# Nanobody substitutions at the interface with ribosomal protein L7/L12

The target is bacterial 50S ribosomal protein L7/L12.

Target sequence: MAVAAVPGAGGGAAAGAAAAEEKTEFDVILGAAGEKKIQVIKVVRELTGLGLKEAKDLVDGAPKPVKERVTKAEADDMKKKLEEQGATVSIK

Starting nanobody, numbered sequentially along the chain: QLQLVESGGGLVQAGGSLRLSCTASGSTRFYGWFRQGPGKEREFVAYIDEDDGTTYYADSVKGRFTISRDNAKNTLYLQMNSLKSEDTAVYYCVALSRRSSWETVWGKGTRVTVSS

Computed backbone of the complex, before any changes:
Amino acid sequence: MAVAAVPGAGGGAAAGAAAAEEKTEFDVILGAAGEKKIQVIKVVRELTGLGLKEAKDLVDGAPKPVKERVTKAEADDMKKKLEEQGATVSIK
Amino acid sequence: QLQLVESGGGLVQAGGSLRLSCTASGSTRFYGWFRQGPGKEREFVAYIDEDDGTTYYADSVKGRFTISRDNAKNTLYLQMNSLKSEDTAVYYCVALSRRSSWETVWGKGTRVTVSS
Repeated sequence: MAVAAVPGAGGGAAAGAAAAEEKTEFDVILGAAGEKKIQVIKVVRELTGLGLKEAKDLVDGAPKPVKERVTKAEADDMKKKLEEQGATVSIK
Repeated sequence: QLQLVESGGGLVQAGGSLRLSCTASGSTRFYGWFRQGPGKEREFVAYIDEDDGTTYYADSVKGRFTISRDNAKNTLYLQMNSLKSEDTAVYYCVALSRRSSWETVWGKGTRVTVSS
């Protein structure tokens, strides 16, 4: 069975070295709600499925994680939607 | 247990400067600074992304405050210049701690009073 990595260059002895560890899971952190807190709560509910109370508690308690272990595309989308309402967002 | 200790607060004349420091007792990911003025809700001041160094500031402090960190000293800084009476507040640093999930850790705060 050929090694999964495509080492090739220096010969087969180096196969499978230092796998390129591109990050595949991301955490979305709400840093601050900004001036449109109610709108941010609504977006948090849409993104997380949380009930109103839980979403409000999350936003009131920022900085807090909104969602963990999502793809980069999902994280970027969540950040965009929250920032459109004036929130500060970090992706970790 | 992670602990954050702020320092550098005090009484300063309007137009003056102060530098706040926040030292963590252990390895942490600093987030930034918040403040709470008399009779007001706690508000965002500045943040720094520890991965790429990106900073963001509240509009009320842009151009006057600078956030930075010193990884070797495990310390977060807030340089505050051109202080105004409206900057009077207790300033809190905040960090994110990862155990089973992300948790928010707040410092106890340092008081800044800006007199005219």

Every binding outcome here is computed from a predicted structure, and neither outcomes nor structures are measured.

## Around the target's Lys92 and Asp27

When Arg29→Asp is modeled in the starting nanobody, the complex is greatly stabilized. The starting design cannot be placed reliably on the target, so Arg29 has no contacts to compare. In the mutant, Asp29 makes a backbone hydrogen bond to the target's Lys92. Replacing a positive side chain with a negative one beside a lysine plausibly removes repulsion, although no salt bridge appears. This mutant becomes the working design.

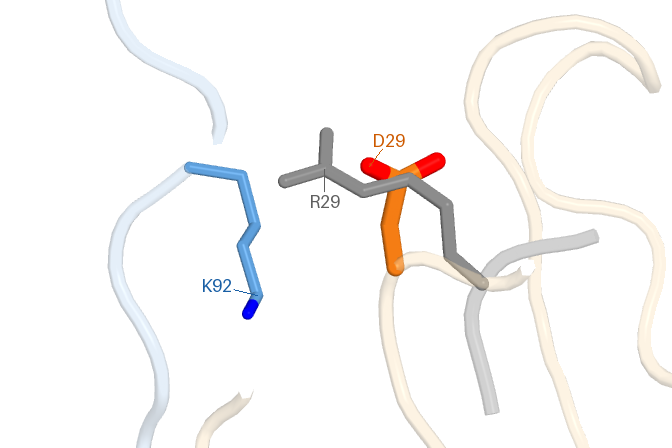
Arg29→Asp beside the target's Lys92, with the old side chain in gray, the new one in orange and the target residue in blue. Here and below, any dashes link polar atoms that lie close in one sampled model; some don't hold up in repeat predictions, and the text doesn't count them.

Under Trp102→Tyr, predicted affinity for the target drops sharply. The binder's Trp102 hydrogen-bonds to the target's Asp27 and lies against Asp27, Ile29, Pro65, Glu68 and Lys92, all strand residues. With tyrosine there, the prediction no longer settles on a convincing complex. Tyrosine is also aromatic and can donate a hydrogen bond, but its single ring probably covers this broad patch less well than the indole does. The working design keeps Trp102.

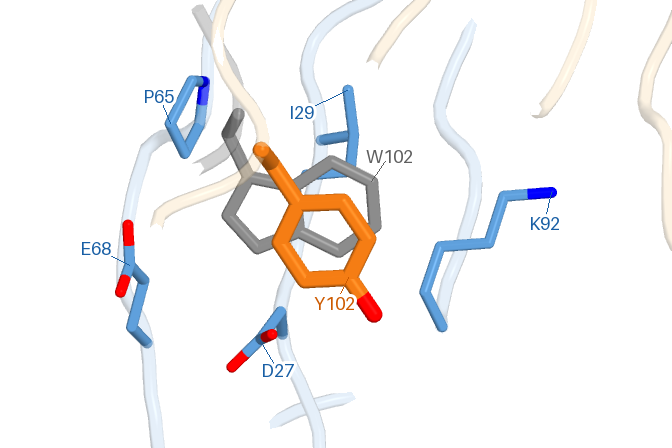
Trp102→Tyr with the target's Asp27, Ile29, Pro65, Glu68 and Lys92.

## The strand from Thr88 to Lys92 and its neighbors

Next to the working design, the Asp49→Glu mutant is predicted to bind the target better. The binder's Asp49 forms a salt bridge with the target's Lys92. Glu49 keeps it and adds a hydrogen bond to the target's Ser90, so the extra methylene seems to let one carboxylate reach both residues.

Nearby binder residues adjust as well. Phe30 gains packing against the target's Ile29 and Ser90, Tyr47 trades its hydrogen bond to Ser90 for packing, and Asp51 loses its salt bridge with Lys92. Glu49 is carried forward.

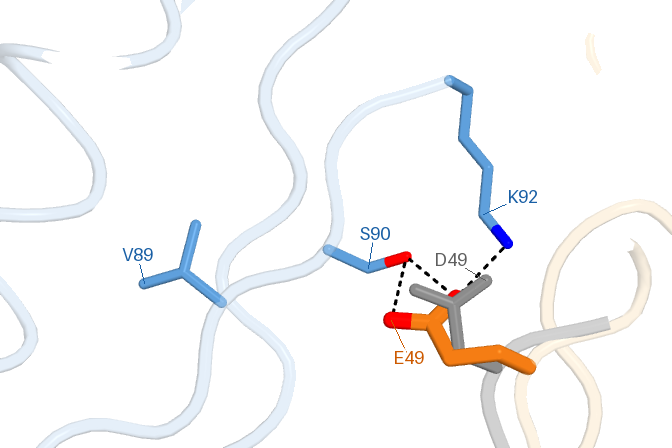
Asp49→Glu with the target's Val89, Ser90 and Lys92.

With Tyr56→Ala installed, the nanobody is expected to be an inferior binder. The ring of its Tyr56 rests on the target's Thr88, which alanine only just reaches. The likely cost is the surface that the ring buries against this strand, and Tyr56 stays.

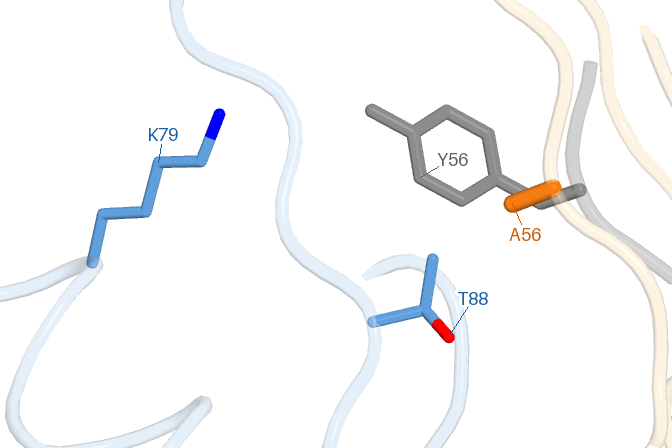
Tyr56→Ala with the target's Lys79 and Thr88.

The bottom line on Phe30→His together with Trp102→Tyr is much poorer predicted binding. The binder's Phe30 contacts the target's Ile29, Gly31, Pro63 and Ser90. His30 keeps Ile29 and Ser90 and picks up Lys92, but leaves Gly31 and Pro63. Tyr102 retains the hydrogen bond to Asp27 and most of tryptophan's packing partners, losing Lys92.

Elsewhere, the salt bridge to Lys92 passes from the binder's Glu49 to Asp51, and its Trp106 comes away from Pro63. A restored hydrogen bond from Tyr47 to the target's Ser90 is among several gains that do not compensate. The earlier result for Trp102→Tyr alone suggests that it could account for the drop, leaving the share of His30 unknown. Neither substitution is kept.

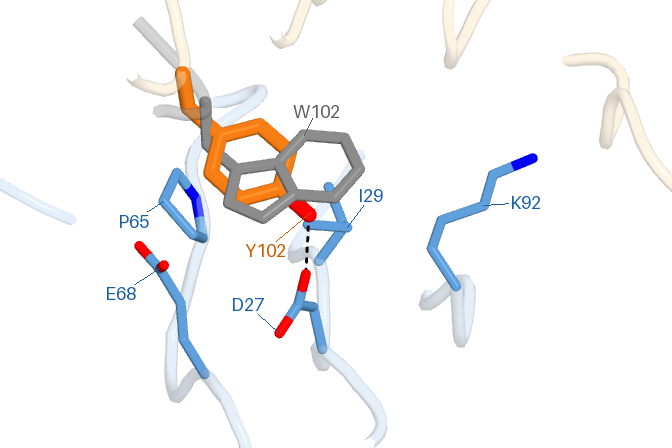
Trp102→Tyr in the double mutant, with the target's Asp27, Ile29, Pro65, Glu68 and Lys92.

Trp102→Asn, when placed in the working design, shifts predicted binding very unfavorably. Where tryptophan spans the target's patch around Asp27, Ile29 and Pro65, the asparagine mutant has no dependable docking position. Asparagine and tyrosine can both donate a hydrogen bond, so the results for the two suggest that this site depends on the size and shape of the indole. Trp102 is retained.

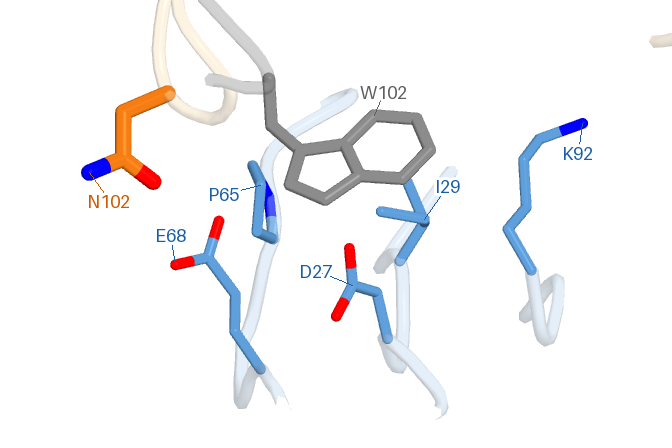
Trp102→Asn with the target's Asp27, Ile29, Pro65, Glu68 and Lys92.

When Tyr47→His and Glu50→Asp are modeled together, the complex is stabilized. The binder's Tyr47 lies against the target's Thr88 and Ser90, whereas the smaller His47 hydrogen-bonds to Ser90. At position 50, glutamate only grazes the target's Lys92, while aspartate forms a salt bridge with it. Both new contacts suit a strand that offers hydroxyl groups and a positive charge, but neither substitution is tested alone, so the gain belongs to the pair. Both enter the working design.

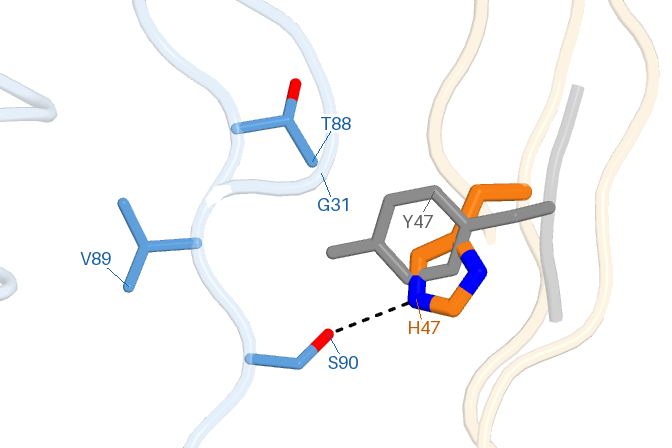
Tyr47→His with the target's Gly31, Thr88, Val89 and Ser90.

## The Pro63 loop and the margins of the interface

Under Ser100→Tyr, computed affinity holds about steady. Position 100 is in the nanobody's CDR3 loop, close in sequence to Trp102, yet neither serine nor tyrosine makes a lasting contact with the target. The added ring apparently has nothing to rest on. The working design keeps Ser100.

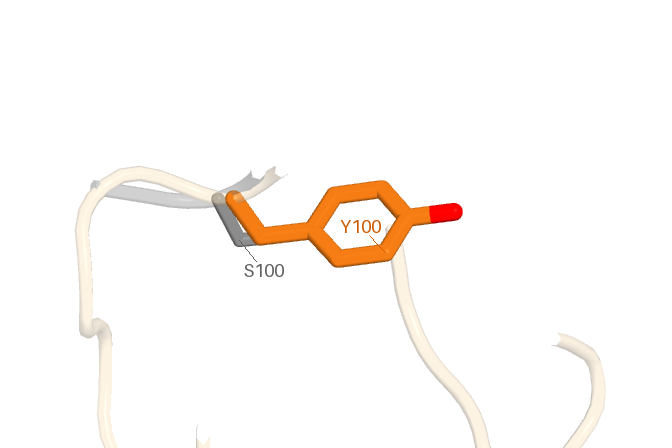
Ser100→Tyr, with no target residue close enough to be drawn.

Compared with the working design, the Phe30→Ile mutant is predicted to bind far worse. Phe30 reaches across the target's Ile29, Gly31 and Ser90 in the strands to Pro63 in a loop. Ile30 keeps only Ile29 from that set and adds Lys92. Hydrophobic character alone seems insufficient here, since a flat ring can lie close over a glycine and span distances that a shorter, branched side chain cannot. Phe30 stays.

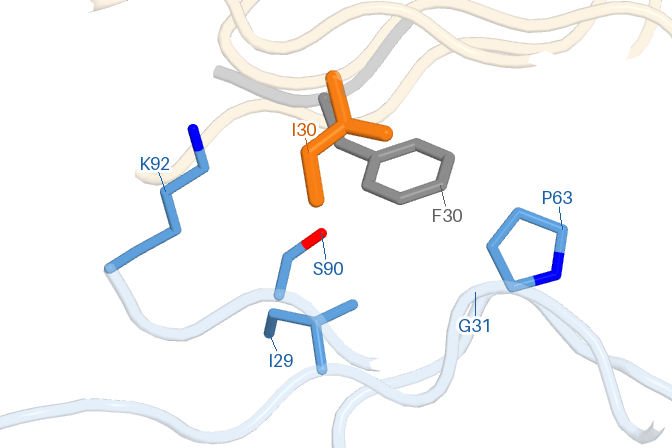
Phe30→Ile with the target's Ile29, Gly31, Pro63, Ser90 and Lys92.

With Thr104→Glu installed, the nanobody is expected to be a far weaker binder. Its Thr104 sits against the target's Pro63 and hydrogen-bonds to that residue's backbone. Glu104 gives up both contacts for a salt bridge with the target's Lys64, and a separate bridge between the binder's Glu41 and the target's Lys37 disappears. A charged glutamate side chain cannot donate a hydrogen bond as threonine's hydroxyl does, and pairing with a flexible lysine is probably poor compensation for that close fit. Thr104 is kept.

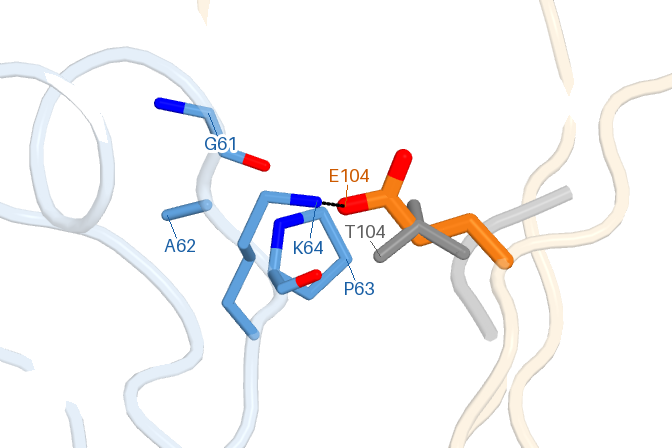
Thr104→Glu with the target's Gly61, Ala62, Pro63 and Lys64.

For Tyr31→Met, the bottom line is improved predicted binding. Neither residue is in steady contact with the target, so the contacts do not explain the gain. An indirect effect on the binder's neighboring Phe30 is possible but speculative. Met31 joins the working design.

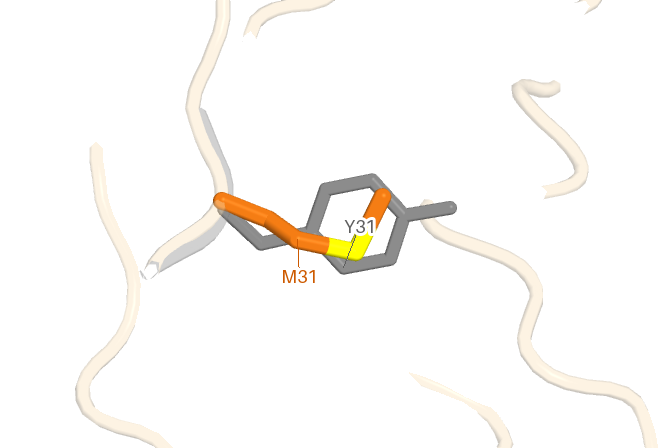
Tyr31→Met, with no target residue near enough to be drawn.

## Contacts with Lys92, Pro63 and the strands between

Asp29→Leu and Asp50→Val, placed together in the working design, shift modeled binding strongly for the worse. Leu29 preserves the backbone hydrogen bond to the target's Lys92, but Val50 loses the salt bridge to it and has no regular target contact. The binder's His47 moves from the target's Ser90 to Thr88 and Gly31, and its Phe30 loses packing against Ile29 and Ser90.

Removing two negative charges near Lys92 is a plausible cause, as is the disturbance of Phe30, though the effects of the two substitutions cannot be separated. Both aspartates stay.

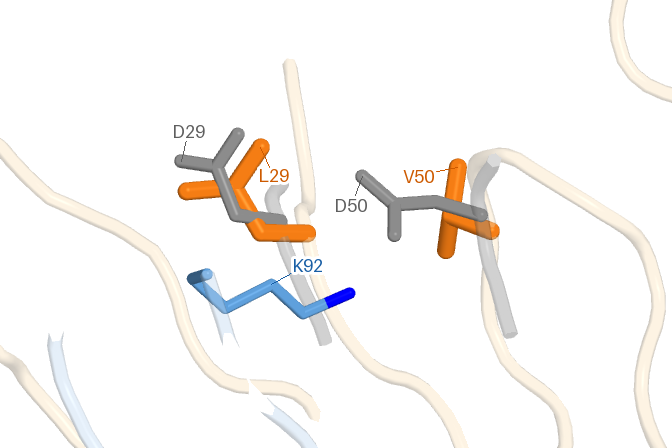
Asp29→Leu and Asp50→Val with the target's Lys92.

When Val94→Leu is modeled, the complex is greatly destabilized. Both side chains touch the target's Pro63, so the visible differences lie elsewhere. The binder's Thr104 no longer packs against Pro63, its Arg98 stops packing against the target's Lys92, and its Glu41 loses the bridge to Lys37, while Glu49 gains packing against Ser90. One extra carbon may be enough to crowd the proline and nudge the two surfaces out of register. The working design keeps Val94.

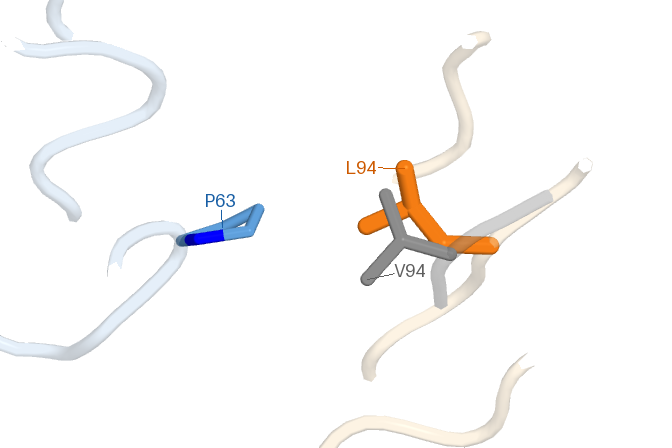
Val94→Leu with the target's Pro63.

Under Val94→Phe, predicted affinity also falls steeply. Phe94 still contacts the target's Pro63, but the binder's Phe30 leaves that proline, His47 loses its hydrogen bond to Ser90, and Arg98 loses its packing against Lys92. New contacts form from the binder's Arg42 to the backbone of the target's Asp60 and Ala62, and from its Phe44 to Thr88. These suggest that the nanobody tilts to accommodate the ring. Both larger residues point to limited room at this position, and Val94 remains.

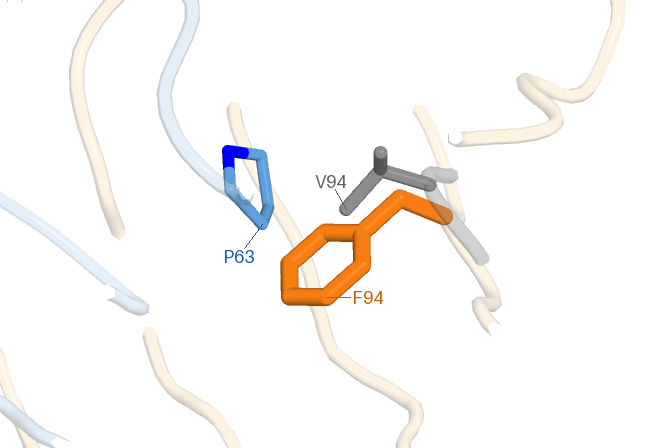
Val94→Phe with the target's Pro63.

Set against the working design, the Phe30→Leu mutant is predicted to bind worse. Where phenylalanine sits firmly on the target's Ile29, Gly31, Pro63 and Ser90, leucine only brushes Ile29, Pro63, Ser90 and Lys92. The binder's His47 also switches from Ser90 to Thr88. The penalty is smaller than the one isoleucine incurs in an earlier working design, but both results suggest that an aliphatic side chain cannot match the ring's coverage. Phe30 is retained.

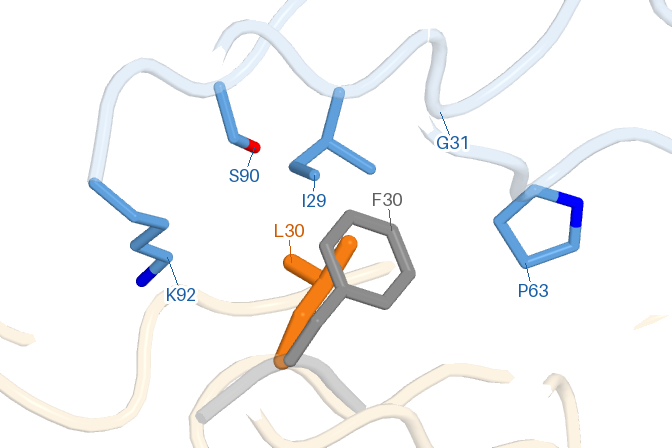
Phe30→Leu with the target's Ile29, Gly31, Pro63, Ser90 and Lys92.

With Asp50→Thr installed, the nanobody is expected to be a roughly equivalent binder. The salt bridge from Asp50 to the target's Lys92 gives way to a faint contact. Elsewhere in the binder, His47 moves from the target's Ser90 to Thr88, Glu49 gains packing against Ser90, and Arg98 loses packing against Lys92.

The bridge from position 50 therefore looks dispensable, perhaps because Glu49 still pairs with the same lysine. This cautions against explaining either earlier double mutant involving position 50 by that bridge alone. The working design keeps Asp50.

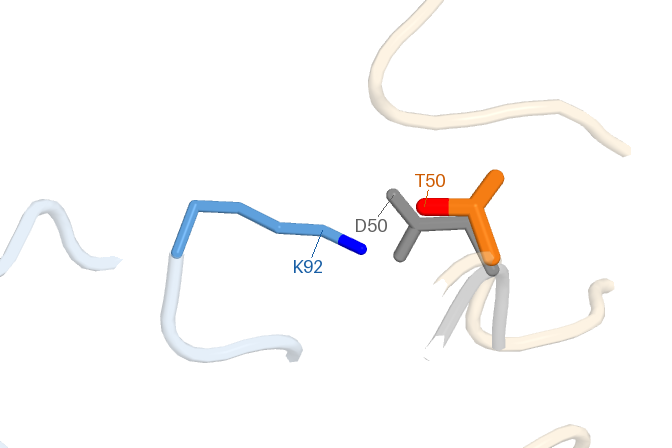
Asp50→Thr with the target's Lys92.

## The interface as a whole

The best design in the series carries Arg29→Asp, Tyr31→Met, Tyr47→His, Asp49→Glu and Glu50→Asp. It is predicted to bind far better than the starting nanobody, and its interface is modeled with confidence.

Final sequence: QLQLVESGGGLVQAGGSLRLSCTASGSTDFMGWFRQGPGKEREFVAHIEDDDGTTYYADSVKGRFTISRDNAKNTLYLQMNSLKSEDTAVYYCVALSRRSSWETVWGKGTRVTVSS

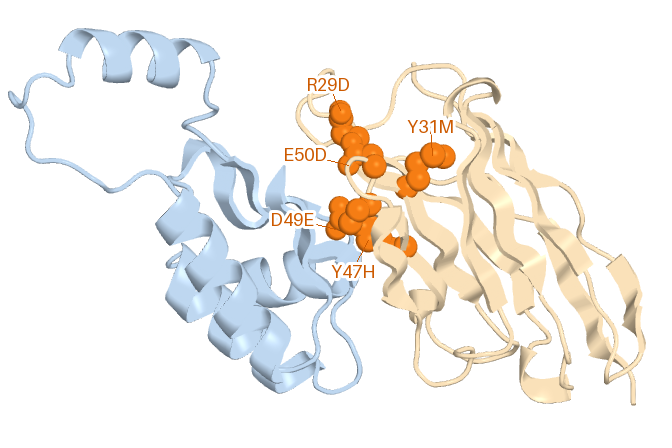
The whole final complex, with the target in pale blue, the binder in pale orange and the side chains that differ from the start as orange spheres.

The predictions favor a binder that lays two aromatic side chains on the target's strands: tryptophan at 102, over Asp27, Ile29 and Pro65, and phenylalanine at 30, reaching from Ile29 and Ser90 to Pro63. Tyrosine at 56 adds useful cover on the target's Thr88. Around the target's Pro63, which the binder's Phe34, Leu96 and Trp106 also contact, they favor a compact valine at 94 and a hydrogen-bonding threonine at 104.

Near the target's Ser90 and Lys92, the modeled preference is for acidic and polar binder residues, especially aspartate at 29 and glutamate at 49. His47 and Asp50 are favored as a pair, although threonine serves about as well at 50. Away from direct contact, methionine is preferred to tyrosine at 31, and position 100 accepts serine or tyrosine.

The predictions argue against smaller side chains at binder positions 30, 56 and 102, extra bulk at 94, arginine at 29, and replacing the acids at both 29 and 50 with hydrophobic residues. They also disfavor glutamate at 104, which trades a close fit on the target's Pro63 for a salt bridge.